# Reading a Galectin Surface: A Nanobody Redesigned Step by Step

A tryptophan sits in a loop on this target, between an isoleucine and an arginine. Its side chain is broad, flat and aromatic, a natural thing for a binder to press against. The target is a galectin, perhaps only one domain of it; galectins are best known for binding sugars that contain galactose. The binder is a nanobody, a single antibody domain that usually meets its target through three loops: CDR1, CDR2 and CDR3.

Target sequence: MASRFVLVKADVHCSWSKAPPRYRVYVNDELFAERTWIWRDVYLEENLQITADVGDYVISFHLIKPHRAELRVENVRVDIGPGHIVNGSTLRITE

Starting binder sequence: DVQLVESGGGLVQPGGSLRLSCAASGRDFSRYVTGWFRQAPGKAREFVVAIFEGTTAKDAVSLEGRFTISRDNAKNTVYLQINSLRPEDTAVYYCASVLVEDGYFGPGEDDFDYWGQGTLVTVSS

Predicted structure:
């Protein structure tokens, strides 16, 4: 099977009260990225550059040690490449 | 020091598109947040969008997805693609950057240290 390139975008919102939290992005339980929320008064558009074979891949976001922090992820979508999002969080890579 | 040079501005009709470029000089540019502000005549300079690593920082105020930022690290260049241009997009567009260190970063002018000279975008029929 040949790998395909897919650009996945997601809108990430974070609220926190003491220190900016860190969060992780997983693709089928493999750590894909880890970021520190360095921002005030904005949301992030994540740009996930994924290369994988045809198939289904669960994309998940996890706060690390969330002391009064909340992470909300919306609008997960494919911007480039042969795929689409099913059930809001699963990347289905097609031919 | 970082130097930023914008290009790509001009006169366009409503509904048109432009791509602005911001060429950066300096070392370790990947460690910088780089973004775009704009200033319409008689108005304050406002945040448009910024990019850092694999994420794009956007103001909570919607720009309807018409502005797309991208970065080419090999060329130390950041781009702003503006689609479906409207007369209210008429402004001088500024590239700005700041080194990411220990701190929190926001969409204000005071959060950015380095600025280009600006490039004028005029949208009129």
């Amino acid at each position: 099977m040949a790998s395909r390139f897919v650009l996945v975008k997601a809108d990430v919102h974070c609220s926190w009260s003491k220190a900016p939290p860190r969060y992780r992005v997983y693709v089928n339980d493999e750590l894909f990225a880890e970021r520190t929320w360095i921002w005030r008064d904005v949301y992030l558009e994540e740009n996930l550059q994924i290369t994988a074979d045809v198939g289904d891949y669960v994309i998940s976001f996890h706060l690390i040690k969330p002391h009064r922090a909340e992470l909300r992820v919306e609008n997960v979508r494919v911007d480039i490449g042969p795929g689409h999002i099913v059930n809001g969080s699963t990347l289905r890579i097609t031919e | 020091d970082v130097q930023l040079v914008e290009s790509g501005g001009g006169l366009v009709q409503p509904g048109g598109s432009l791509r602005l470029s911001c060429a950066a000089s300096g070392r370790d540019f990947s460690r910088y947040v780089t973004g775009w502000f704009r200033q319409a005549p008689g108005k304050a300079r406002e945040f448009v969008v910024a990019i850092f690593e694999g994420t794009t920082a956007k103001d909570a105020v919607s720009l309807e997805g018409r502005f797309t930022i991208s970065r080419d690290n090999a060329k130390n260049t950041v781009y702003l693609q503006i689609n479906s241009l409207r007369p209210e997009d008429t402004a001088v567009y500024y590239c700005a950057s700041v080194l990411v260190e220990d701190g929190y970063f926001g969409p204000g002018e005071d959060d950015f240290d380095y600025w280009g000279q600006g490039t004028l975008v005029t949208v009129s029929s």

Residues are numbered sequentially along each chain as shown. The tryptophan is W39 of the target, with I38 and R40 beside it. Nearby are D41 and V42, then a strand carrying Y43, L44, E45, E46 and N47. This patch mixes greasy, acidic and basic side chains, so a binder has several kinds of chemistry to match.

Everything here, structures and outcomes alike, is computed by a model, and no experiment has tested it. Each step alters the current lead, which begins as the starting binder. Before reading each answer, try your own guess.

## 1. T56->K

Is T56->K, in the binder's CDR2, favourable or unfavourable for binding?

Unfavourable, by prediction, so T56 stays. The edit replaces a small side chain bearing a hydroxyl with a long, positively charged one. The model cannot place the starting binder on the target with any confidence, and the edit doesn't change that. With no reliable contacts before or after, the structures leave the result unexplained.

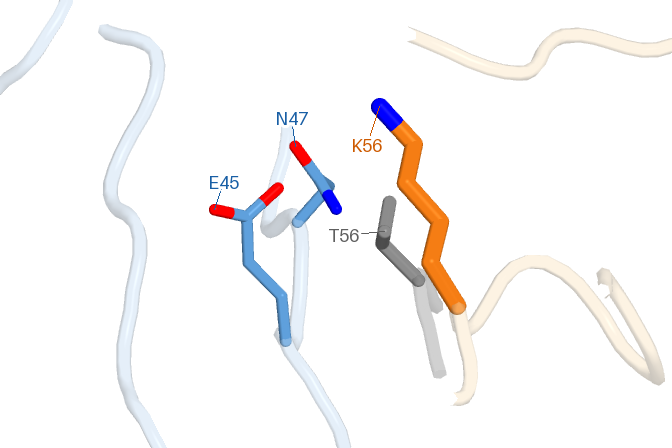
Close-up of T56->K, with the old side chain in gray, the new one in orange and the target's E45 and N47 in blue. In every panel, a dashed line is a polar contact in that particular model; a bond that most other predictions lack is treated as absent in the text.

## 2. G106->S

Would the G106->S variant bind the target less well than the current lead?

Yes, less well, according to the prediction, and G106 is kept. This residue is in CDR3. Glycine has no side chain, whereas serine adds a small polar one. Perhaps even that much extra bulk is unwelcome here, but this is only an inference: neither version has a dependable modelled position on the target.

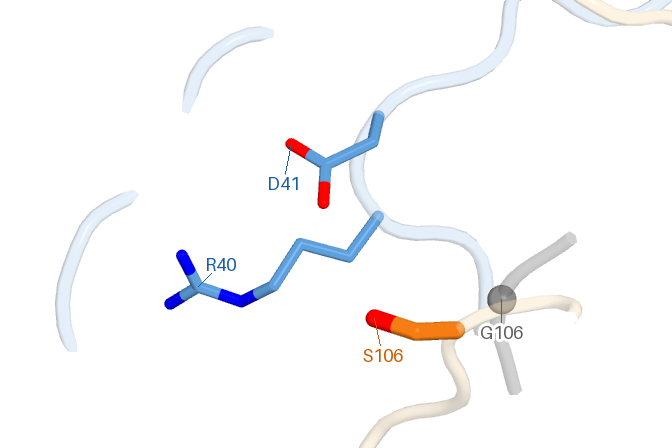
Close-up of G106->S, with the target's R40 and D41 drawn.

## 3. P107->G

Claim: the P107->G variant and the current lead bind the target about equally. True or false?

False; the variant is predicted to bind worse, and P107 remains. Still in CDR3, this edit removes proline's ring and leaves no side chain at all. Proline is also the stiffer residue, so the loop may lose some of its shape. That is a guess from general chemistry, since the model offers no trustworthy contacts for either version.

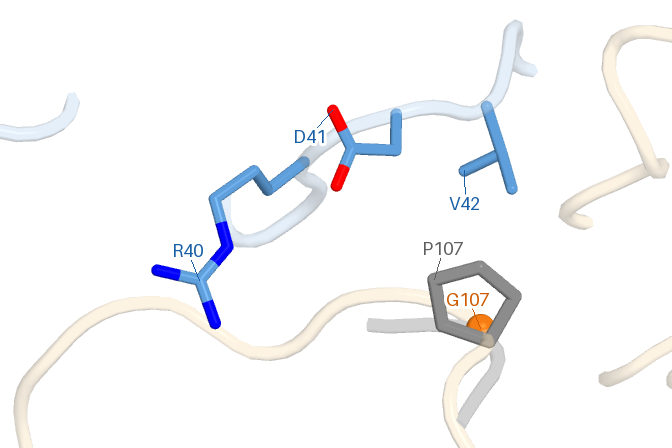
Close-up of P107->G, with the target's R40, D41 and V42 drawn.

## 4. G106->A

I hope you don't mind my asking, but does G106->A reduce how well the binder holds onto the target?

Yes, the predicted hold is reduced, and glycine stays at 106. Alanine adds just one methyl group, with no polarity and no charge. Serine at this CDR3 position is also predicted to do worse, so added size is a plausible common cause. The modelled placement is too uncertain to confirm it.

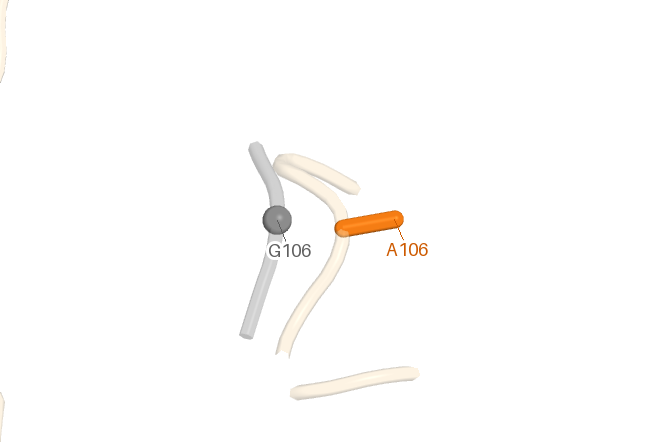
Close-up of G106->A, with the old binder laid onto the new pose and no target residue close enough to be drawn.

## 5. K58->M and F105->M

Any binding benefit from K58->M in CDR2 together with F105->M in CDR3?

None is predicted. The pair is a liability, and neither edit is kept. One methionine replaces a positive charge, the other an aromatic ring, and both new side chains are flexible and greasy. Because the edits arrive together, the loss can't be pinned on either one. Nor do the structures help, as both binders lack a settled position.

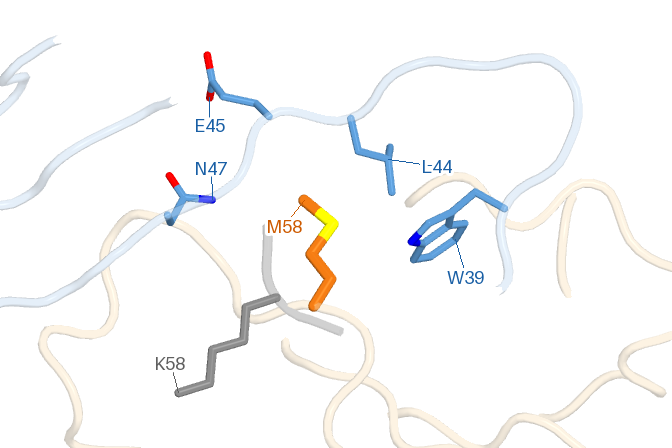
Close-up of K58->M, with the old binder laid onto the new pose and the target's W39, L44, E45 and N47 drawn.

## 6. F105->S

Would swapping the current lead for the F105->S variant improve binding to the target?

No, the model predicts a setback, so F105 stays. Here the CDR3 phenylalanine is edited alone. Serine is much smaller, polar and not aromatic, so the binder may be giving up greasy surface it could use. That reading is tentative, because there is still no reliable picture of what residue 105 touches.

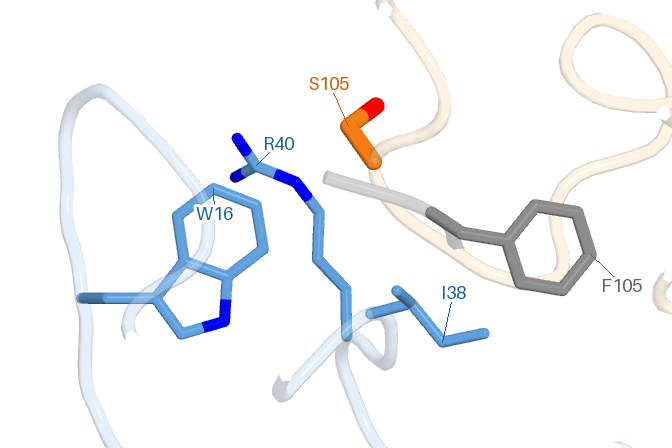
Close-up of F105->S, with the old binder laid onto the new pose and the target's W16, I38 and R40 drawn.

## 7. T56->S and K58->G

Are T56->S and K58->G, both in CDR2, favourable or unfavourable as a pair?

Unfavourable, the model predicts, and both original residues are retained. The first edit is modest: serine keeps the hydroxyl but loses a methyl group. The second is drastic, removing lysine's long chain and its charge. It is tempting to blame the glycine, yet this step doesn't separate the two, and there are no firm contacts to consult.

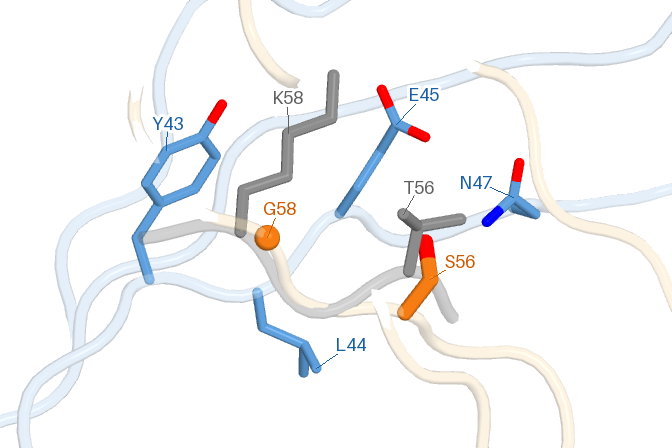
Close-up of T56->S and K58->G, with the target's Y43, L44, E45 and N47 drawn.

## 8. F52->W

Would the F52->W variant bind the target less well than the current lead?

No, about as well, by prediction. With no gain to justify a change, F52 stays in the lead. The edit exchanges one aromatic side chain in CDR2 for a larger one, so the general character of the position is preserved. That may be why little changes, though the uncertain placement of both versions leaves it open.

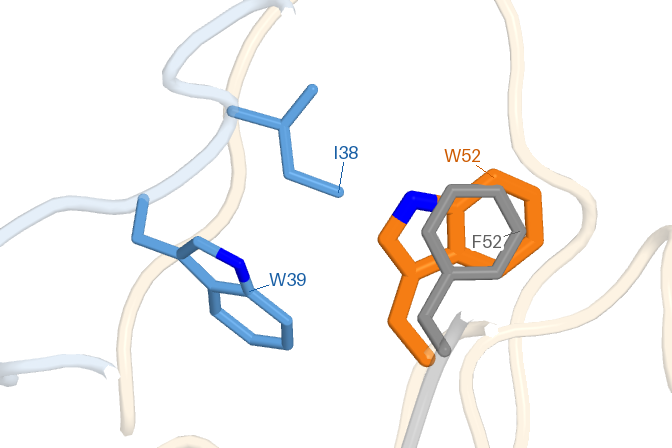
Close-up of F52->W, with the target's I38 and W39 drawn.

## 9. D59->N and G103->L

Claim: the variant with D59->N in CDR2 and G103->L in CDR3 binds about as well as the current lead. True or false?

False; it is predicted to bind worse, and neither edit is kept. Asparagine is close to aspartate in size but has no negative charge. Leucine puts a bulky greasy side chain where glycine had none. Either change could matter, and with no dependable contacts the cause stays unknown.

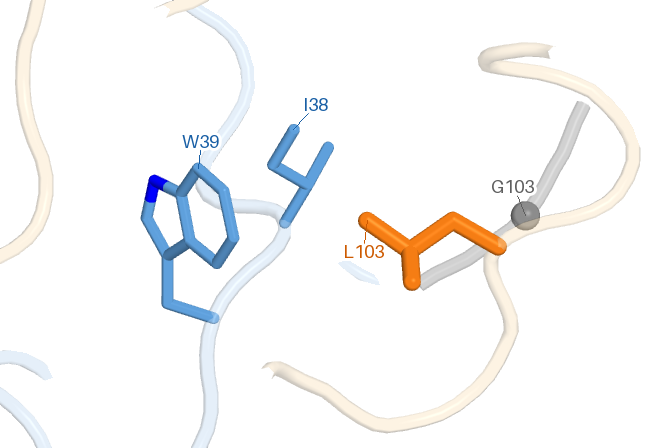
Close-up of G103->L, with the target's I38 and W39 drawn.

## 10. Y104->I

May I ask whether Y104->I, in CDR3, weakens the binder's predicted hold on the target?

No, the hold is predicted to become far firmer, and I104 joins the current lead. The starting binder has no clear position on the target, but this variant does. I104 nestles against the target's W16, P20, I38, W39 and R40. Isoleucine is smaller than tyrosine and has no hydroxyl, so it probably suits this largely greasy setting better.

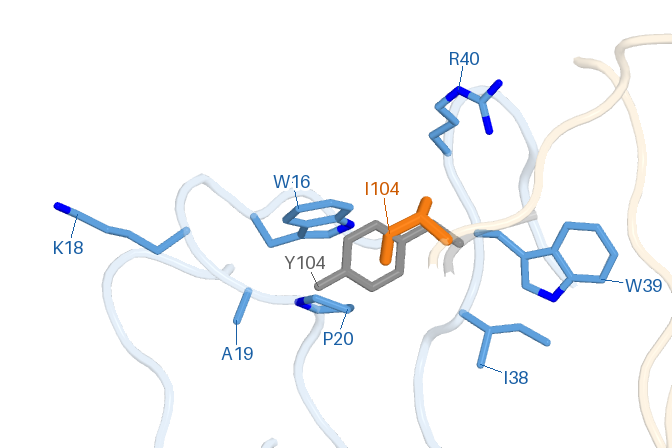
Close-up of Y104->I, with the target's W16, K18, A19, P20, I38, W39 and R40 drawn.

## 11. G106->D

Any binding benefit from G106->D, now that the lead carries I104?

None; the model predicts a large loss, and G106 stays. In the lead, G106 only grazes the target's W39 and R40. D106 leans on R40 and forms a salt bridge with it, a pairing of opposite charges. F52, E53 and G54 gain contacts too. However, K58 loses its backbone hydrogen bonds with Y43, F105 loses those with R40, and A57 no longer touches V42. The new charge pair probably doesn't repay those losses.

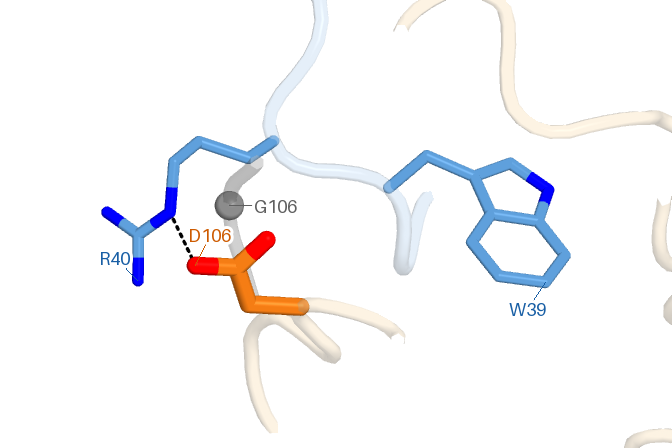
Close-up of G106->D, with the target's W39 and R40 drawn.

## 12. P107->D and D111->R

Would P107->D and D111->R, both in CDR3, improve the current lead?

No, together they are predicted to be a severe setback, and neither is carried forward. In the lead, P107 rests against the target's D41 and V42, while D111 forms a salt bridge with R40. The edits put a negative charge near D41 and a positive one near R40, so repulsion is a likely cause. The variant has no reliable placement, and the two edits' shares can't be separated.

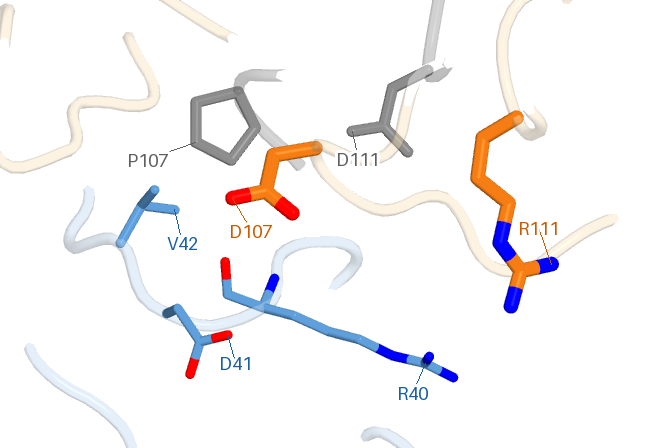
Close-up of P107->D and D111->R, with the target's R40, D41 and V42 drawn.

## 13. T56->K, F105->W and D111->Y

Is the combination of T56->K in CDR2 with F105->W and D111->Y in CDR3 favourable or unfavourable?

Strongly unfavourable, by prediction, and the lead keeps all three original residues. There, T56 shares backbone hydrogen bonds with the target's E45. F105 does the same with I38 and R40 and also lies against I38 and W39, while D111 pairs with R40. The variant's position is too unclear to show what survives. Losing the negative charge opposite R40 may contribute, but the three effects are entangled.

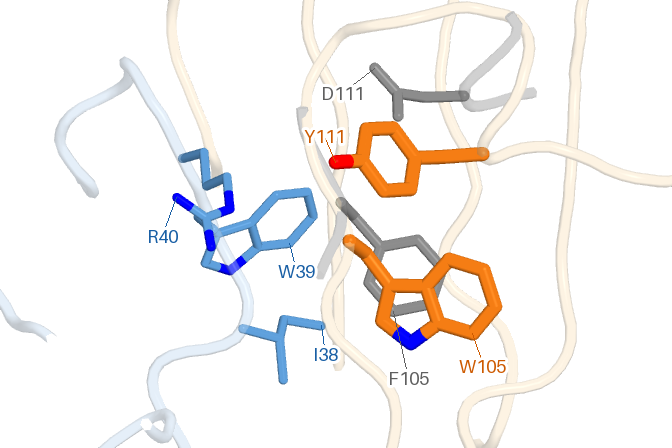
Close-up of F105->W and D111->Y, with the target's I38, W39 and R40 drawn.

## 14. T56->V

Would the T56->V variant bind the target less well than the current lead?

No, it is predicted to bind better, and V56 enters the lead. Valine is about the size of threonine but has a methyl group in place of the hydroxyl. The backbone hydrogen bonds with the target's E45 are the same before and after, so the listed contacts don't account for the gain. Perhaps a less polar side chain simply suits this spot.

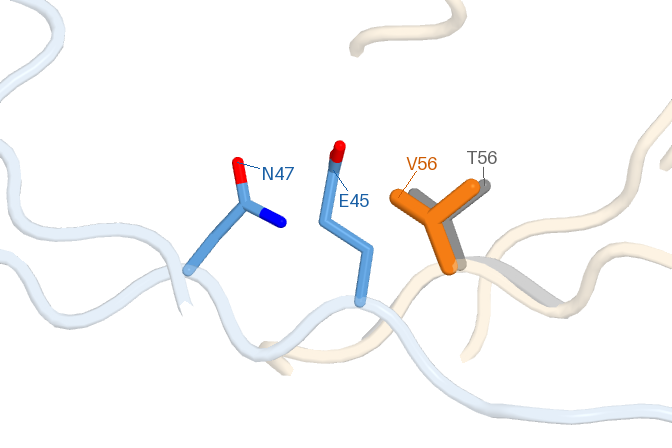
Close-up of T56->V, with the target's E45 and N47 drawn.

## 15. K58->R and F105->Y

Claim: adding K58->R in CDR2 and F105->Y in CDR3 leaves binding about equal to the current lead. True or false?

False; the variant is predicted to bind better, and both edits are carried forward. R58 keeps the backbone hydrogen bonds with the target's Y43, the packing against Y43 and the salt bridge with E45, though it no longer packs against E45. Y105 keeps F105's backbone hydrogen bonds with I38 and R40 and its contact with I38 and W39. Both edits preserve the original character, charged or aromatic, but nothing in these contacts explains the gain or divides the credit.

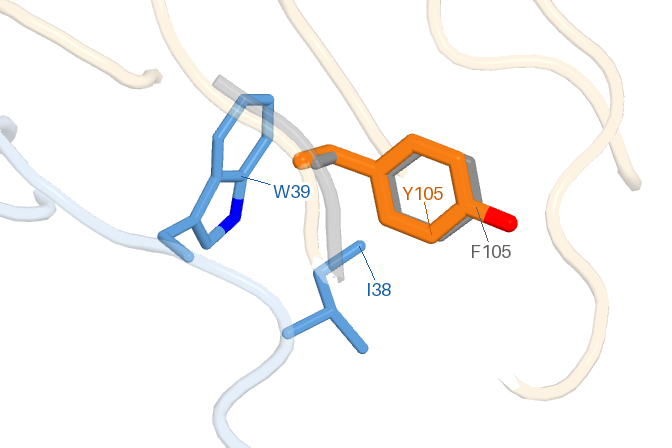
Close-up of F105->Y, with the target's I38 and W39 drawn.

## 16. V33->I, G54->D and T55->V

If I may ask, do V33->I in CDR1 and G54->D and T55->V in CDR2 together loosen the binder's hold?

No, the predicted hold becomes firmer, and all three join the lead. I33 still touches the target's W39, and V55 still covers R35, L44 and E46. D54 keeps its backbone hydrogen bonding with N47 and adds another from its own backbone. Elsewhere, F52 now meets W39, E53 forms a salt bridge with R35, and I104 reaches I38. The extra contacts plausibly help, but no single edit can claim them.

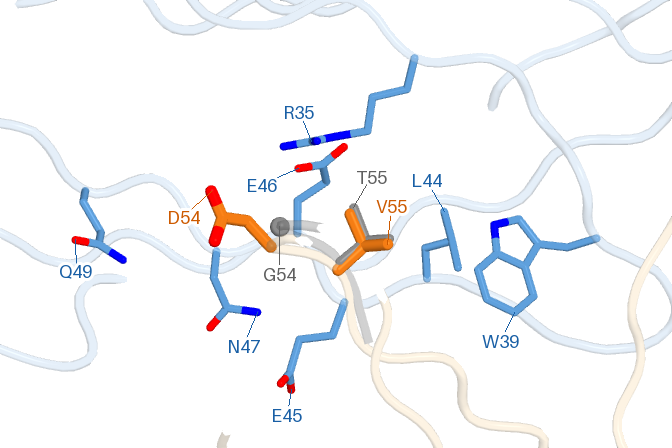
Close-up of T55->V and G54->D, with the target's R35, W39, L44, E45, E46, N47 and Q49 drawn.

## 17. V55->A and Y105->F

Any binding benefit from V55->A in CDR2 plus Y105->F in CDR3?

None; the pair is a predicted liability, and the lead keeps V55 and Y105. A55 still touches the target's R35 and L44 but no longer reaches E46, as might be expected of a smaller side chain. F105 keeps its backbone hydrogen bonds and even adds contact with W39. Meanwhile, D54 loses its mutual backbone bonding with N47, and V61 loses Y43. The smaller residue at 55 may be the weak point, but the step doesn't isolate it.

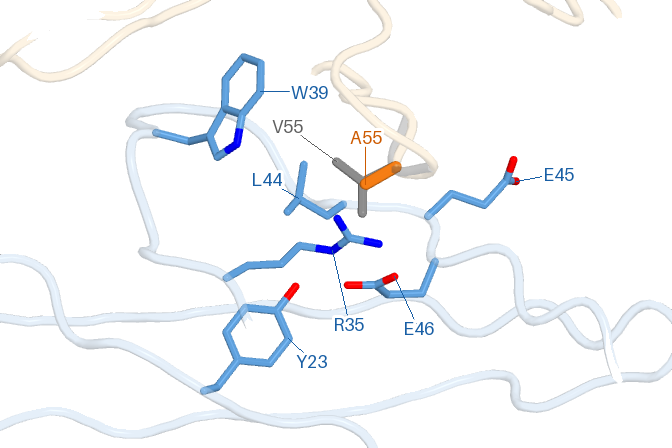
Close-up of V55->A, with the target's Y23, R35, W39, L44, E45 and E46 drawn.

## 18. I33->V and R58->G

Would I33->V in CDR1 and R58->G in CDR2 improve the current lead?

No, the prediction is a large setback, and I33 and R58 stay. V33 still meets the target's W39. G58 keeps the backbone hydrogen bonds with Y43 but loses the side-chain packing there and the salt bridge with E45. E53 also gives up its salt bridge with R35, and small gains by A50 and A60 don't appear to compensate. The missing charge at 58 is a reasonable suspect, though not a proven one, since two edits are involved.

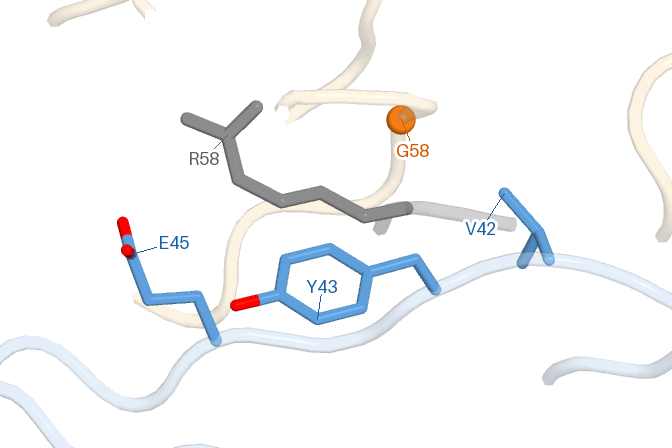
Close-up of R58->G, with the target's V42, Y43 and E45 drawn.

## 19. R58->K

Is R58->K, in CDR2, favourable or unfavourable for binding?

Neither; it looks neutral in the prediction, and the lead keeps R58. K58 retains the backbone hydrogen bonds and packing with the target's Y43, as well as the salt bridge with E45, and it also packs against E45. On the other side of the ledger, it sits near the like-charged R77, and the binder's E64 loses its own salt bridge with R77. A positive charge opposite E45 is probably what matters most here, and both residues supply it.

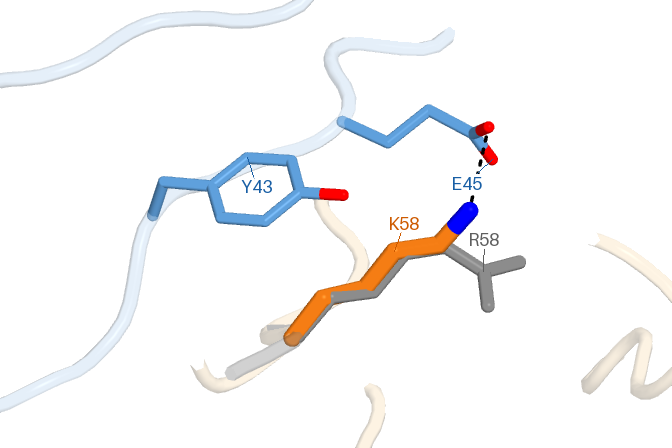
Close-up of R58->K, with the target's Y43 and E45 drawn.

## The design that emerges

The best design overall is the lead from step 16. It carries V33->I, G54->D, T55->V, T56->V, K58->R, Y104->I and F105->Y, and is predicted to bind far better than the starting binder, with a confidently modelled interface.

Final binder sequence: DVQLVESGGGLVQPGGSLRLSCAASGRDFSRYITGWFRQAPGKAREFVVAIFEDVVARDAVSLEGRFTISRDNAKNTVYLQINSLRPEDTAVYYCASVLVEDGIYGPGEDDFDYWGQGTLVTVSS

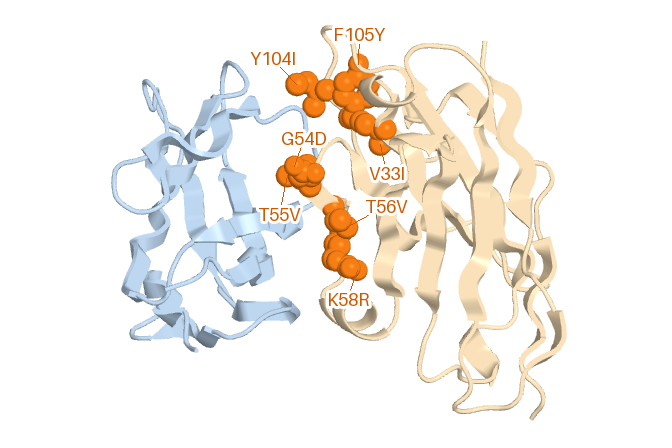
The whole final complex, with the target in pale blue, the binder in pale orange and the side chains that differ from the start as orange spheres.

## What this target wants from a binder

The predictions favor a greasy centre around the target's W39. Isoleucine at 104 is the clearest example, as that edit stands alone and brings a large predicted gain. F52 and I33 also touch W39. Tryptophan at 52 looks neutral, though it was tried only before the binder had a clear position, and isoleucine at 33 arrived with other edits.

Position 105 favors an aromatic side chain beside I38, while its backbone bonds with I38 and R40. Serine alone does worse there. Tyrosine is the residue in the best design, but its advantage over phenylalanine is never isolated.

Next to it, 106 favors glycine: serine, alanine and aspartate each do worse alone. Proline suits 107, since glycine is worse and aspartate fails in company. D111 offers a negative charge to R40; its replacements were tried only alongside other edits, so its importance is likely rather than settled.

Along the strand, 58 favors a positive charge facing E45, with arginine and lysine about equal. Variants without that charge all do worse, though always with a second edit present. Valine beats threonine at 56, where lysine alone does worse. Valine at 55 covers R35, L44 and E46, and alanine may be too small. D54 bonds to N47 through its backbone, and E53 pairs with R35, but neither contribution is isolated.

What should a designer avoid? The predictions caution against side chains at 106, against a positive charge facing R40, and against trading backbone hydrogen bonds along Y43 and R40 for one new salt bridge.